Biochemist: The target is 7,8-dihydroneopterin aldolase from Bacteroidota, and the binder is an antibody Fv.

Target: MDVIRLRNIRLYAFHGCLPQETAIGTDYRVDLWVWGDLTQSKKSDNLADTVDYVRLHAIVAREMAQPAKLLEHVVERILQAIWTQEPQVLRAKVRVEKLSPPIGGDVAGVSITVDEYKPN

Starting design: VH: EVKLVESGGGLVKPGGSLKLSCAASGFTFSDSVMSWVRQTADKRLEWVASIVSKDFSRYSGSVKGRFTISRDIARNILYLQMSSLRSEDTAMYYCARADDDNLAMAHWGQGTLVTVSS VL: DVVVTQTPLSLPVSLGDQASISCRSSEVLPFVDLSDFLEWYLQKPGQSPKLLIYKGSNRHPGVPDRFSGSGSGTDFTLKISRVEAEDLGVYYCFDRFYPDKKFGGGTKLEIK

How does it sit?

Structural biologist: VH gathers around the target's Q20, A23 and I24, while VL covers Y12, F14 and the helix carrying A58, A61 and A65. Numbering is sequential along each chain, and residues without VH or VL are the target's. All structures and binding outcomes here are computed, not measured.

Biochemist: Take VH F56Y + VL P99K. The phenylalanine rests on Q20, the proline on Y12.

Structural biologist: The pair is favored by the calculation and becomes the baseline. The tyrosine adds I24, P102 and a hydrogen bond to the G25 backbone; the lysine keeps Y12 and forms a salt bridge with D27. Either polar addition could be responsible.

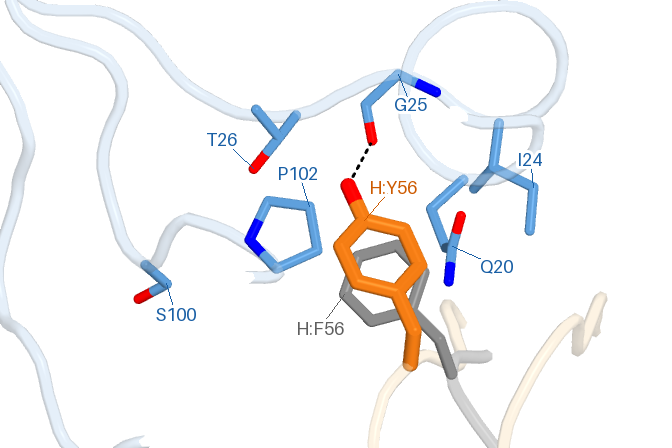
VH F56Y near Q20, I24, G25 and P102, with the old side chain gray, the new orange and target residues blue. The close-ups each come from a single predicted structure, whose polar contacts are dashed; a bond that most other predictions lack is treated as absent in the text.

Biochemist: What about VH S53N + VH L103G? The serine grazes Q20; the leucine lies against T22 and A23.

Structural biologist: This design scores above the baseline and replaces it. The asparagine still grazes Q20, the glycine only brushes A23, and P19 passes from VH V52 to VH V33. The contacts don't explain the gain.

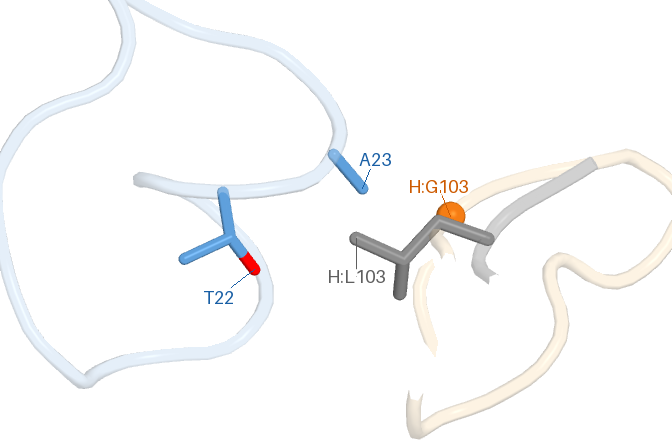
VH L103G beside T22 and A23.

Biochemist: VH D31M + VL F97R? The aspartate skims P19, and the phenylalanine meets F14 and A65.

Structural biologist: It is predicted to bind more weakly. The methionine adds nothing. The arginine keeps both contacts and hydrogen-bonds to the Y12 backbone, but VL V32 loses A61 and A65. Charge may suit this nonpolar patch poorly.

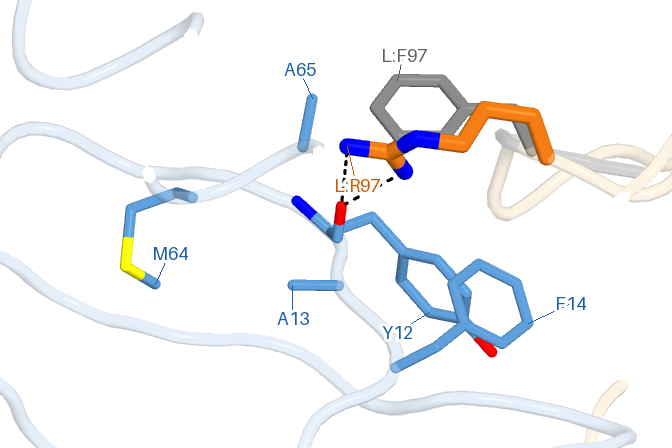
VL F97R among Y12, F14 and A65.

Biochemist: And VH V52N alone, where valine touches Q20?

Structural biologist: It is strongly disfavored, and no reliable pose emerges. Perhaps this spot needs a compact nonpolar group, since an amide is costly to shield from water.

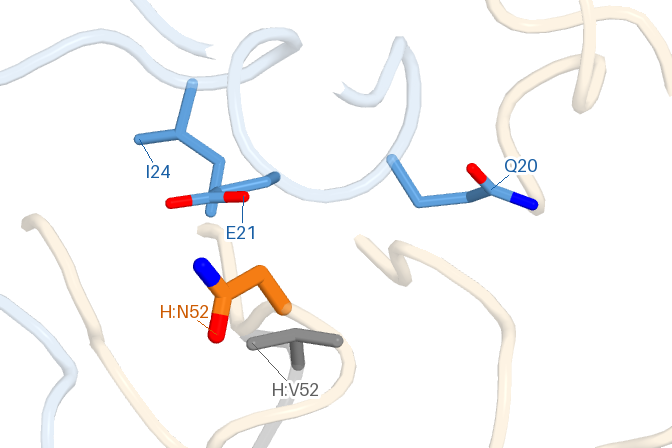
VH V52N near Q20, E21 and I24.

Biochemist: Next is VL V32I + VL R96P + VL K99R. The valine contacts A61 and A65, the arginine hydrogen-bonds to the T22 and A23 backbone, and the lysine pairs with D27.

Structural biologist: That scores below the baseline. The salt bridge survives, but isoleucine holds only A61, and proline, which cannot donate hydrogen bonds, merely brushes F14. The lost backbone bonds are a plausible cause.

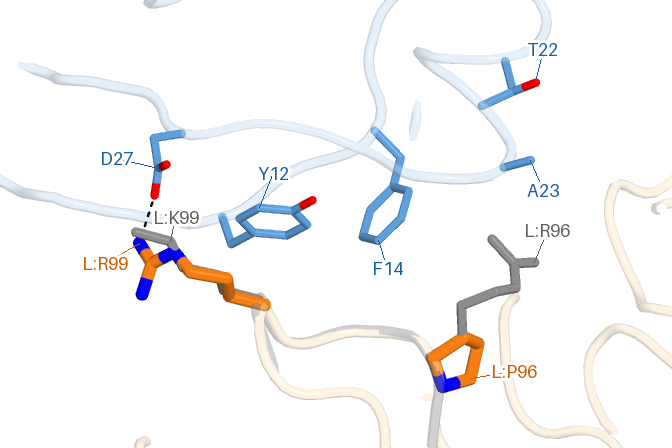
VL K99R and VL R96P with Y12, F14, T22, A23 and D27.

Biochemist: VH R58Y + VL R96K? The VH arginine lies on I24 and hydrogen-bonds to T26; the VL one bonds to the T22 and A23 backbone.

Structural biologist: Predicted binding is much weaker. Tyrosine contacts Q20 and I24, lysine hardly reaches the target, and both arginines' hydrogen bonds vanish. Their long, multi-donor side chains seem hard to replace.

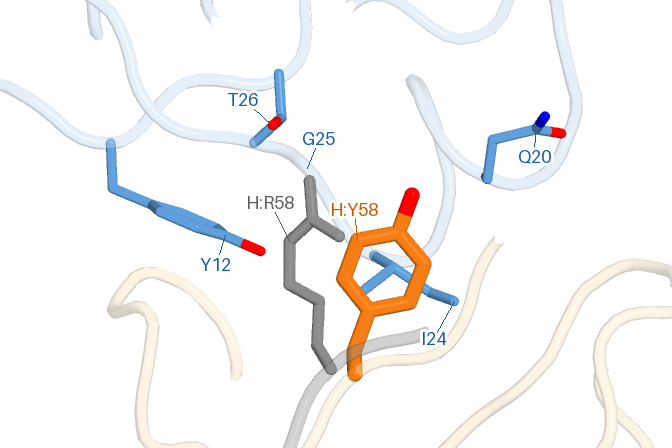
VH R58Y near Q20, I24 and T26.

Biochemist: Consider VL G56A + VL F97K + VL Y98G. The glycine has no lasting contact, the phenylalanine meets F14 and A65, and the tyrosine grazes Y12.

Structural biologist: These are expected to hurt badly. Lysine bonds to the A65 backbone but gives up F14, and VL V32 again leaves the helix. That echoes VL F97R, though the other changes may contribute.

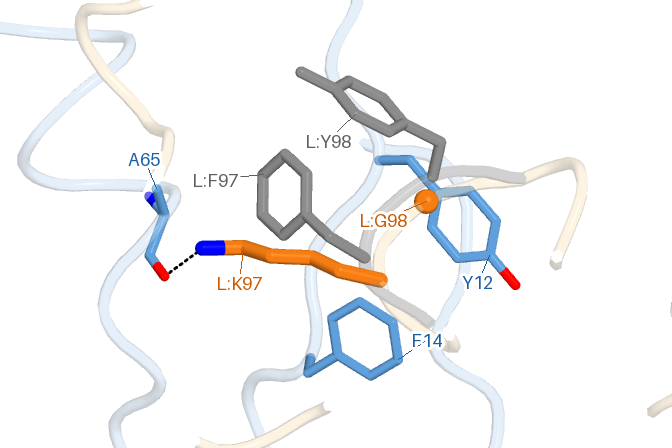
VL F97K and VL Y98G near Y12, F14 and A65.

Biochemist: VL L29P + VL P30I + VL F37W? In the baseline these touch L11, then H57 and A58, then F14 and P67.

Structural biologist: The design scores far below the baseline. Tryptophan keeps F14 and P67, but VL positions 29 and 30 disengage, and VH V33 shifts its contacts. Moving the proline probably reshapes CDR-L1.

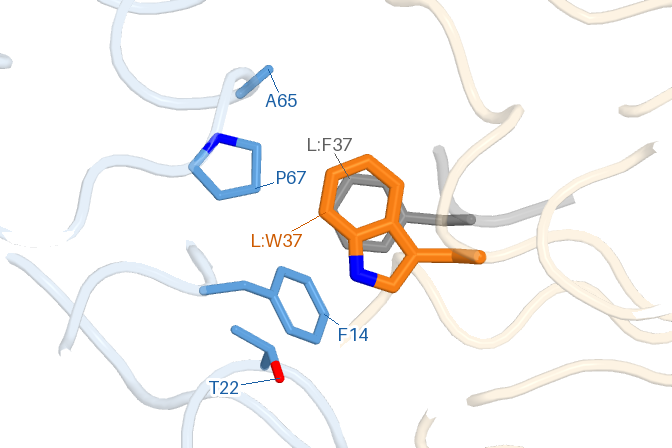
VL F37W beside F14 and P67.

Biochemist: How does VH Y56K + VL F37Y fare? The tyrosine spans Q20, I24, G25 and P102; the phenylalanine sits on F14 and P67.

Structural biologist: The calculation disfavors it. Lysine trades those contacts for a hydrogen bond to the S100 backbone, and the new tyrosine trades P67 for one to the A65 backbone. These bonds apparently don't repay the lost packing.

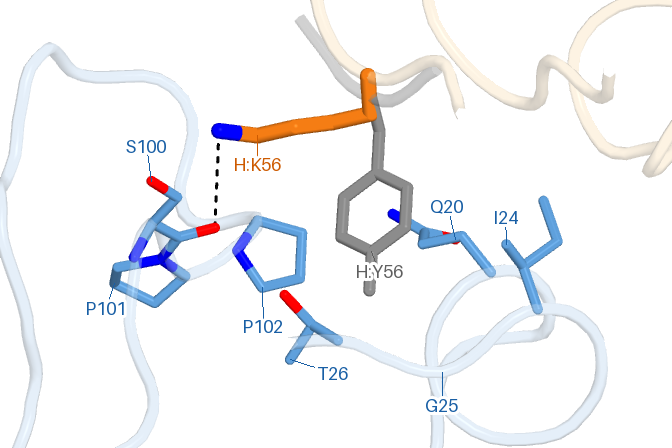
VH Y56K with Q20, I24, G25, S100 and P102.

Biochemist: VH V33W + VH Y56R? The valine touches P19, A23 and I24, and the tyrosine reaches from Q20 to P102.

Structural biologist: It is predicted to bind far more weakly, with no trustworthy pose. Tryptophan may be too bulky, or the tyrosine may be missed; the two can't be separated.

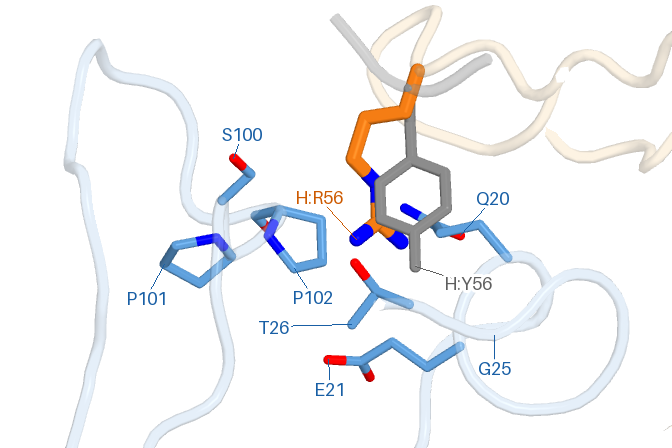
VH Y56R laid onto the earlier design's pose, near Q20, G25 and P102.

Biochemist: Now VH R58K + VL K101F. Both old residues lie on I24, the arginine bonding to T26 and the lysine to the I24 backbone.

Structural biologist: Strongly disfavored. The new lysine hydrogen-bonds to Y12 and the I24 backbone instead of T26, while phenylalanine goes to F14, which VL F97 loses. Keeping a positive charge at VH 58 doesn't preserve the network.

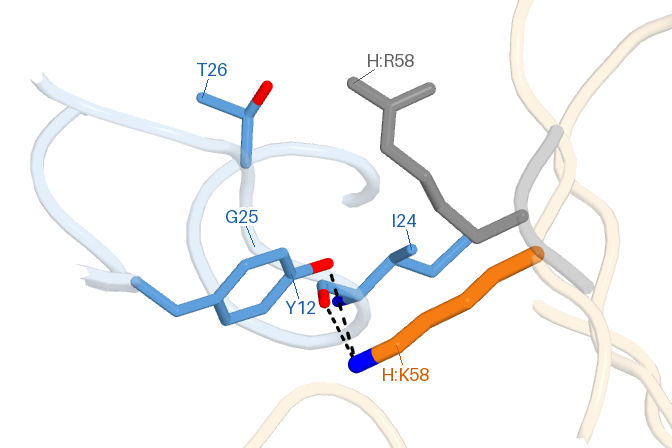
VH R58K with Y12, I24 and T26.

Biochemist: What of VH A98I, a CDR-H3 alanine with no consistent target contact?

Structural biologist: It is expected to help, and becomes the baseline. Isoleucine only skims A23, but VH D100 now meets P19. The larger side chain may work indirectly by positioning the loop.

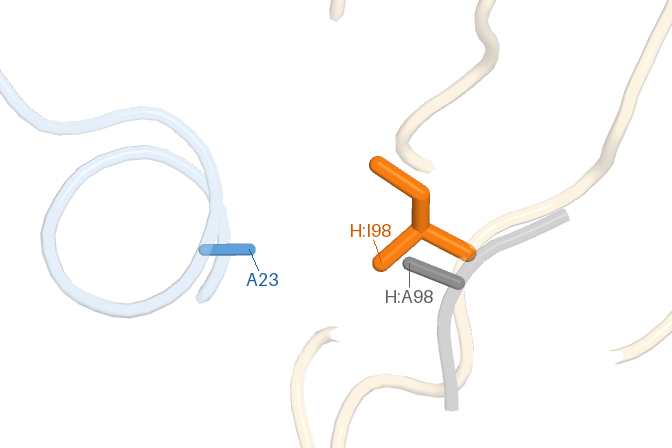
VH A98I near A23.

Biochemist: VH V33L + VL F31G + VL Y98V? The valine contacts P19 and I24, the phenylalanine A58 and R62, and the tyrosine grazes Y12.

Structural biologist: This is predicted to bind more tightly and is carried forward. Leucine adds Q20, while glycine and valine make little or no contact. Leucine's reach may help, but so might shedding the rings.

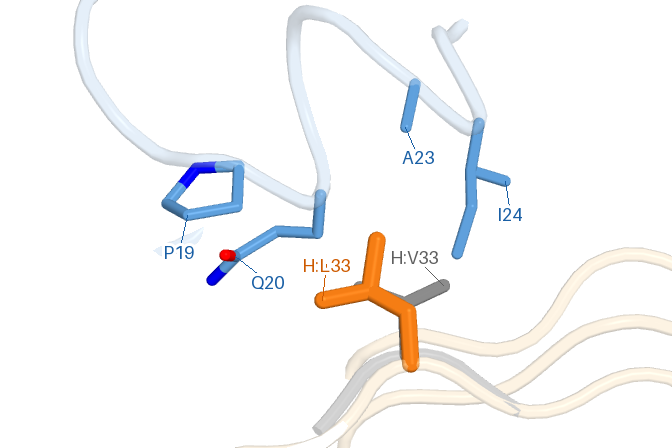
VH V33L against P19, Q20 and I24.

Biochemist: Then VH L33V + VH N53S + VL G31F, all starting residues restored. The leucine covers P19, Q20 and I24, the asparagine nothing steadily, and the glycine brushes R62.

Structural biologist: It scores well below the baseline. Phenylalanine regains A58 and R62, but valine holds only Q20. That fits a preference for leucine without isolating it.

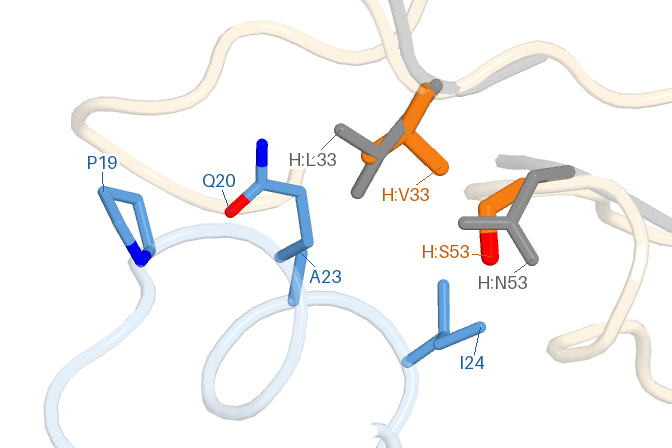
VH L33V and VH N53S, shown with P19, Q20 and I24.

Biochemist: VH R58Y + VL K99R? The arginine engages I24 and T26, the lysine Y12 and D27.

Structural biologist: The calculation weighs heavily against it. The salt bridge persists, but the T26 bond goes, and VH Y56 loses Q20 and I24, as in the earlier VH R58Y design. That makes the new tyrosine the likelier cause.

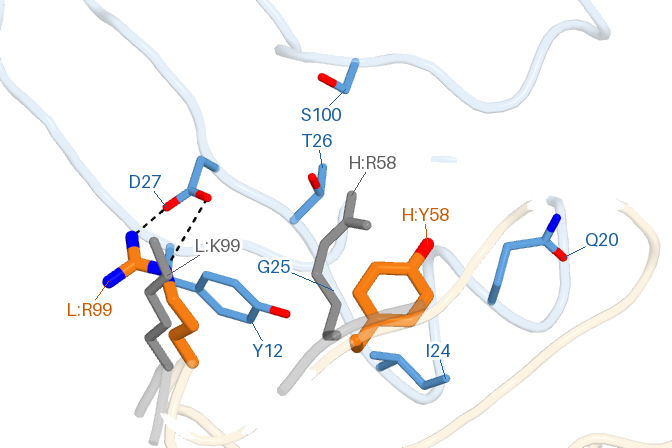
VH R58Y and VL K99R with Y12, I24, T26 and D27.

Biochemist: VH Y56H + VH D100M? The tyrosine has its Q20, I24, G25 and P102 contacts, and the aspartate touches P19.

Structural biologist: Expected to hurt considerably. Methionine keeps P19, but histidine retains only P102. Its smaller ring probably cannot span the site.

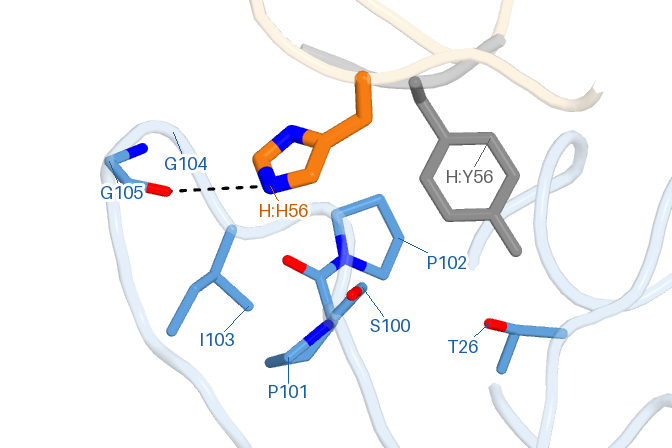
VH Y56H near T26, S100 and P102.

Biochemist: And VH L33H + VL K99Q? The leucine lies across P19, Q20 and I24; the lysine meets Y12 and D27.

Structural biologist: Predicted binding is far weaker, and the pose moves. Histidine keeps only I24, and neutral glutamine loses steady contact, salt bridge included. Either loss could unseat the Fv.

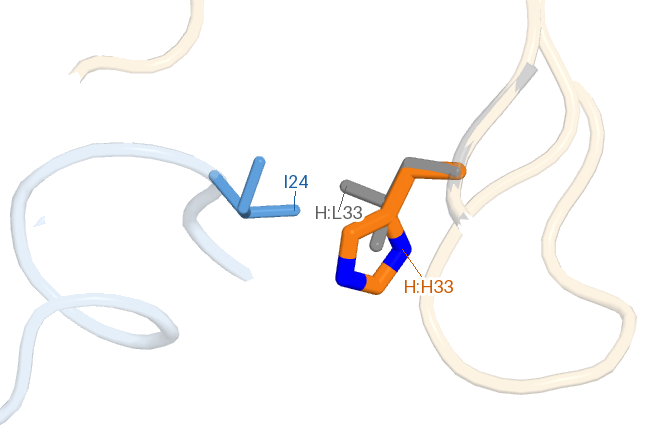
VH L33H near I24, with the old binder laid onto the new pose.

Biochemist: Which design comes out best overall?

Structural biologist: The one carrying VH V33L + VH S53N + VH F56Y + VH A98I + VH L103G + VL F31G + VL Y98V + VL P99K. It scores far above the start, with a confidently predicted interface.

Final design: VH: EVKLVESGGGLVKPGGSLKLSCAASGFTFSDSLMSWVRQTADKRLEWVASIVNKDYSRYSGSVKGRFTISRDIARNILYLQMSSLRSEDTAMYYCARIDDDNGAMAHWGQGTLVTVSS VL: DVVVTQTPLSLPVSLGDQASISCRSSEVLPGVDLSDFLEWYLQKPGQSPKLLIYKGSNRHPGVPDRFSGSGSGTDFTLKISRVEAEDLGVYYCFDRFVKDKKFGGGTKLEIK

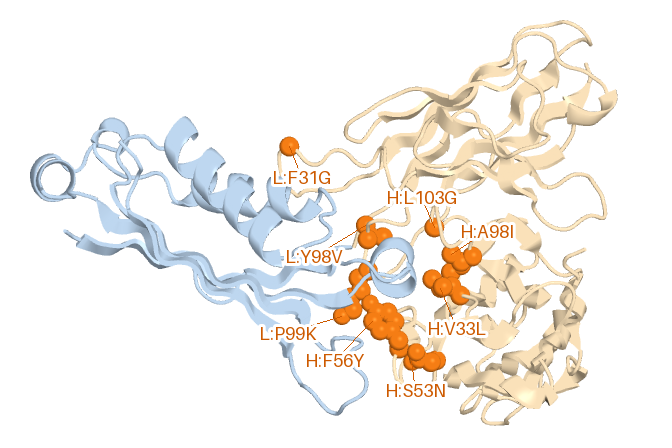
The whole final complex, target pale blue and binder pale orange, with side chains that differ from the start as orange spheres.

Biochemist: So what does this target want?

Structural biologist: Around P19, Q20 and I24, the predictions favor moderate aliphatic side chains, VH L33 and VH V52, with VH I98 nearby and VH Y56 combining a broad ring with a bond to the G25 backbone. They favor long hydrogen-bond donors along T22 to T26, namely VH R58, VL R96 and VL K101, and a positive charge at VL 99 facing D27. Toward L11, F14, P67 and the A58 to A65 helix, they favor nonpolar VL L29, VL P30, VL V32, VL F37 and VL F97.

They disfavor asparagine at VH 52, and designs that replace either of those arginines or VH Y56, put rings at VH 33, add charge at VL 97 or move the CDR-L1 proline. Most of those changes come in combination, so individual blame is uncertain. Nor does every contact need keeping: favored designs shrink both VH L103 and VL F31 to glycine.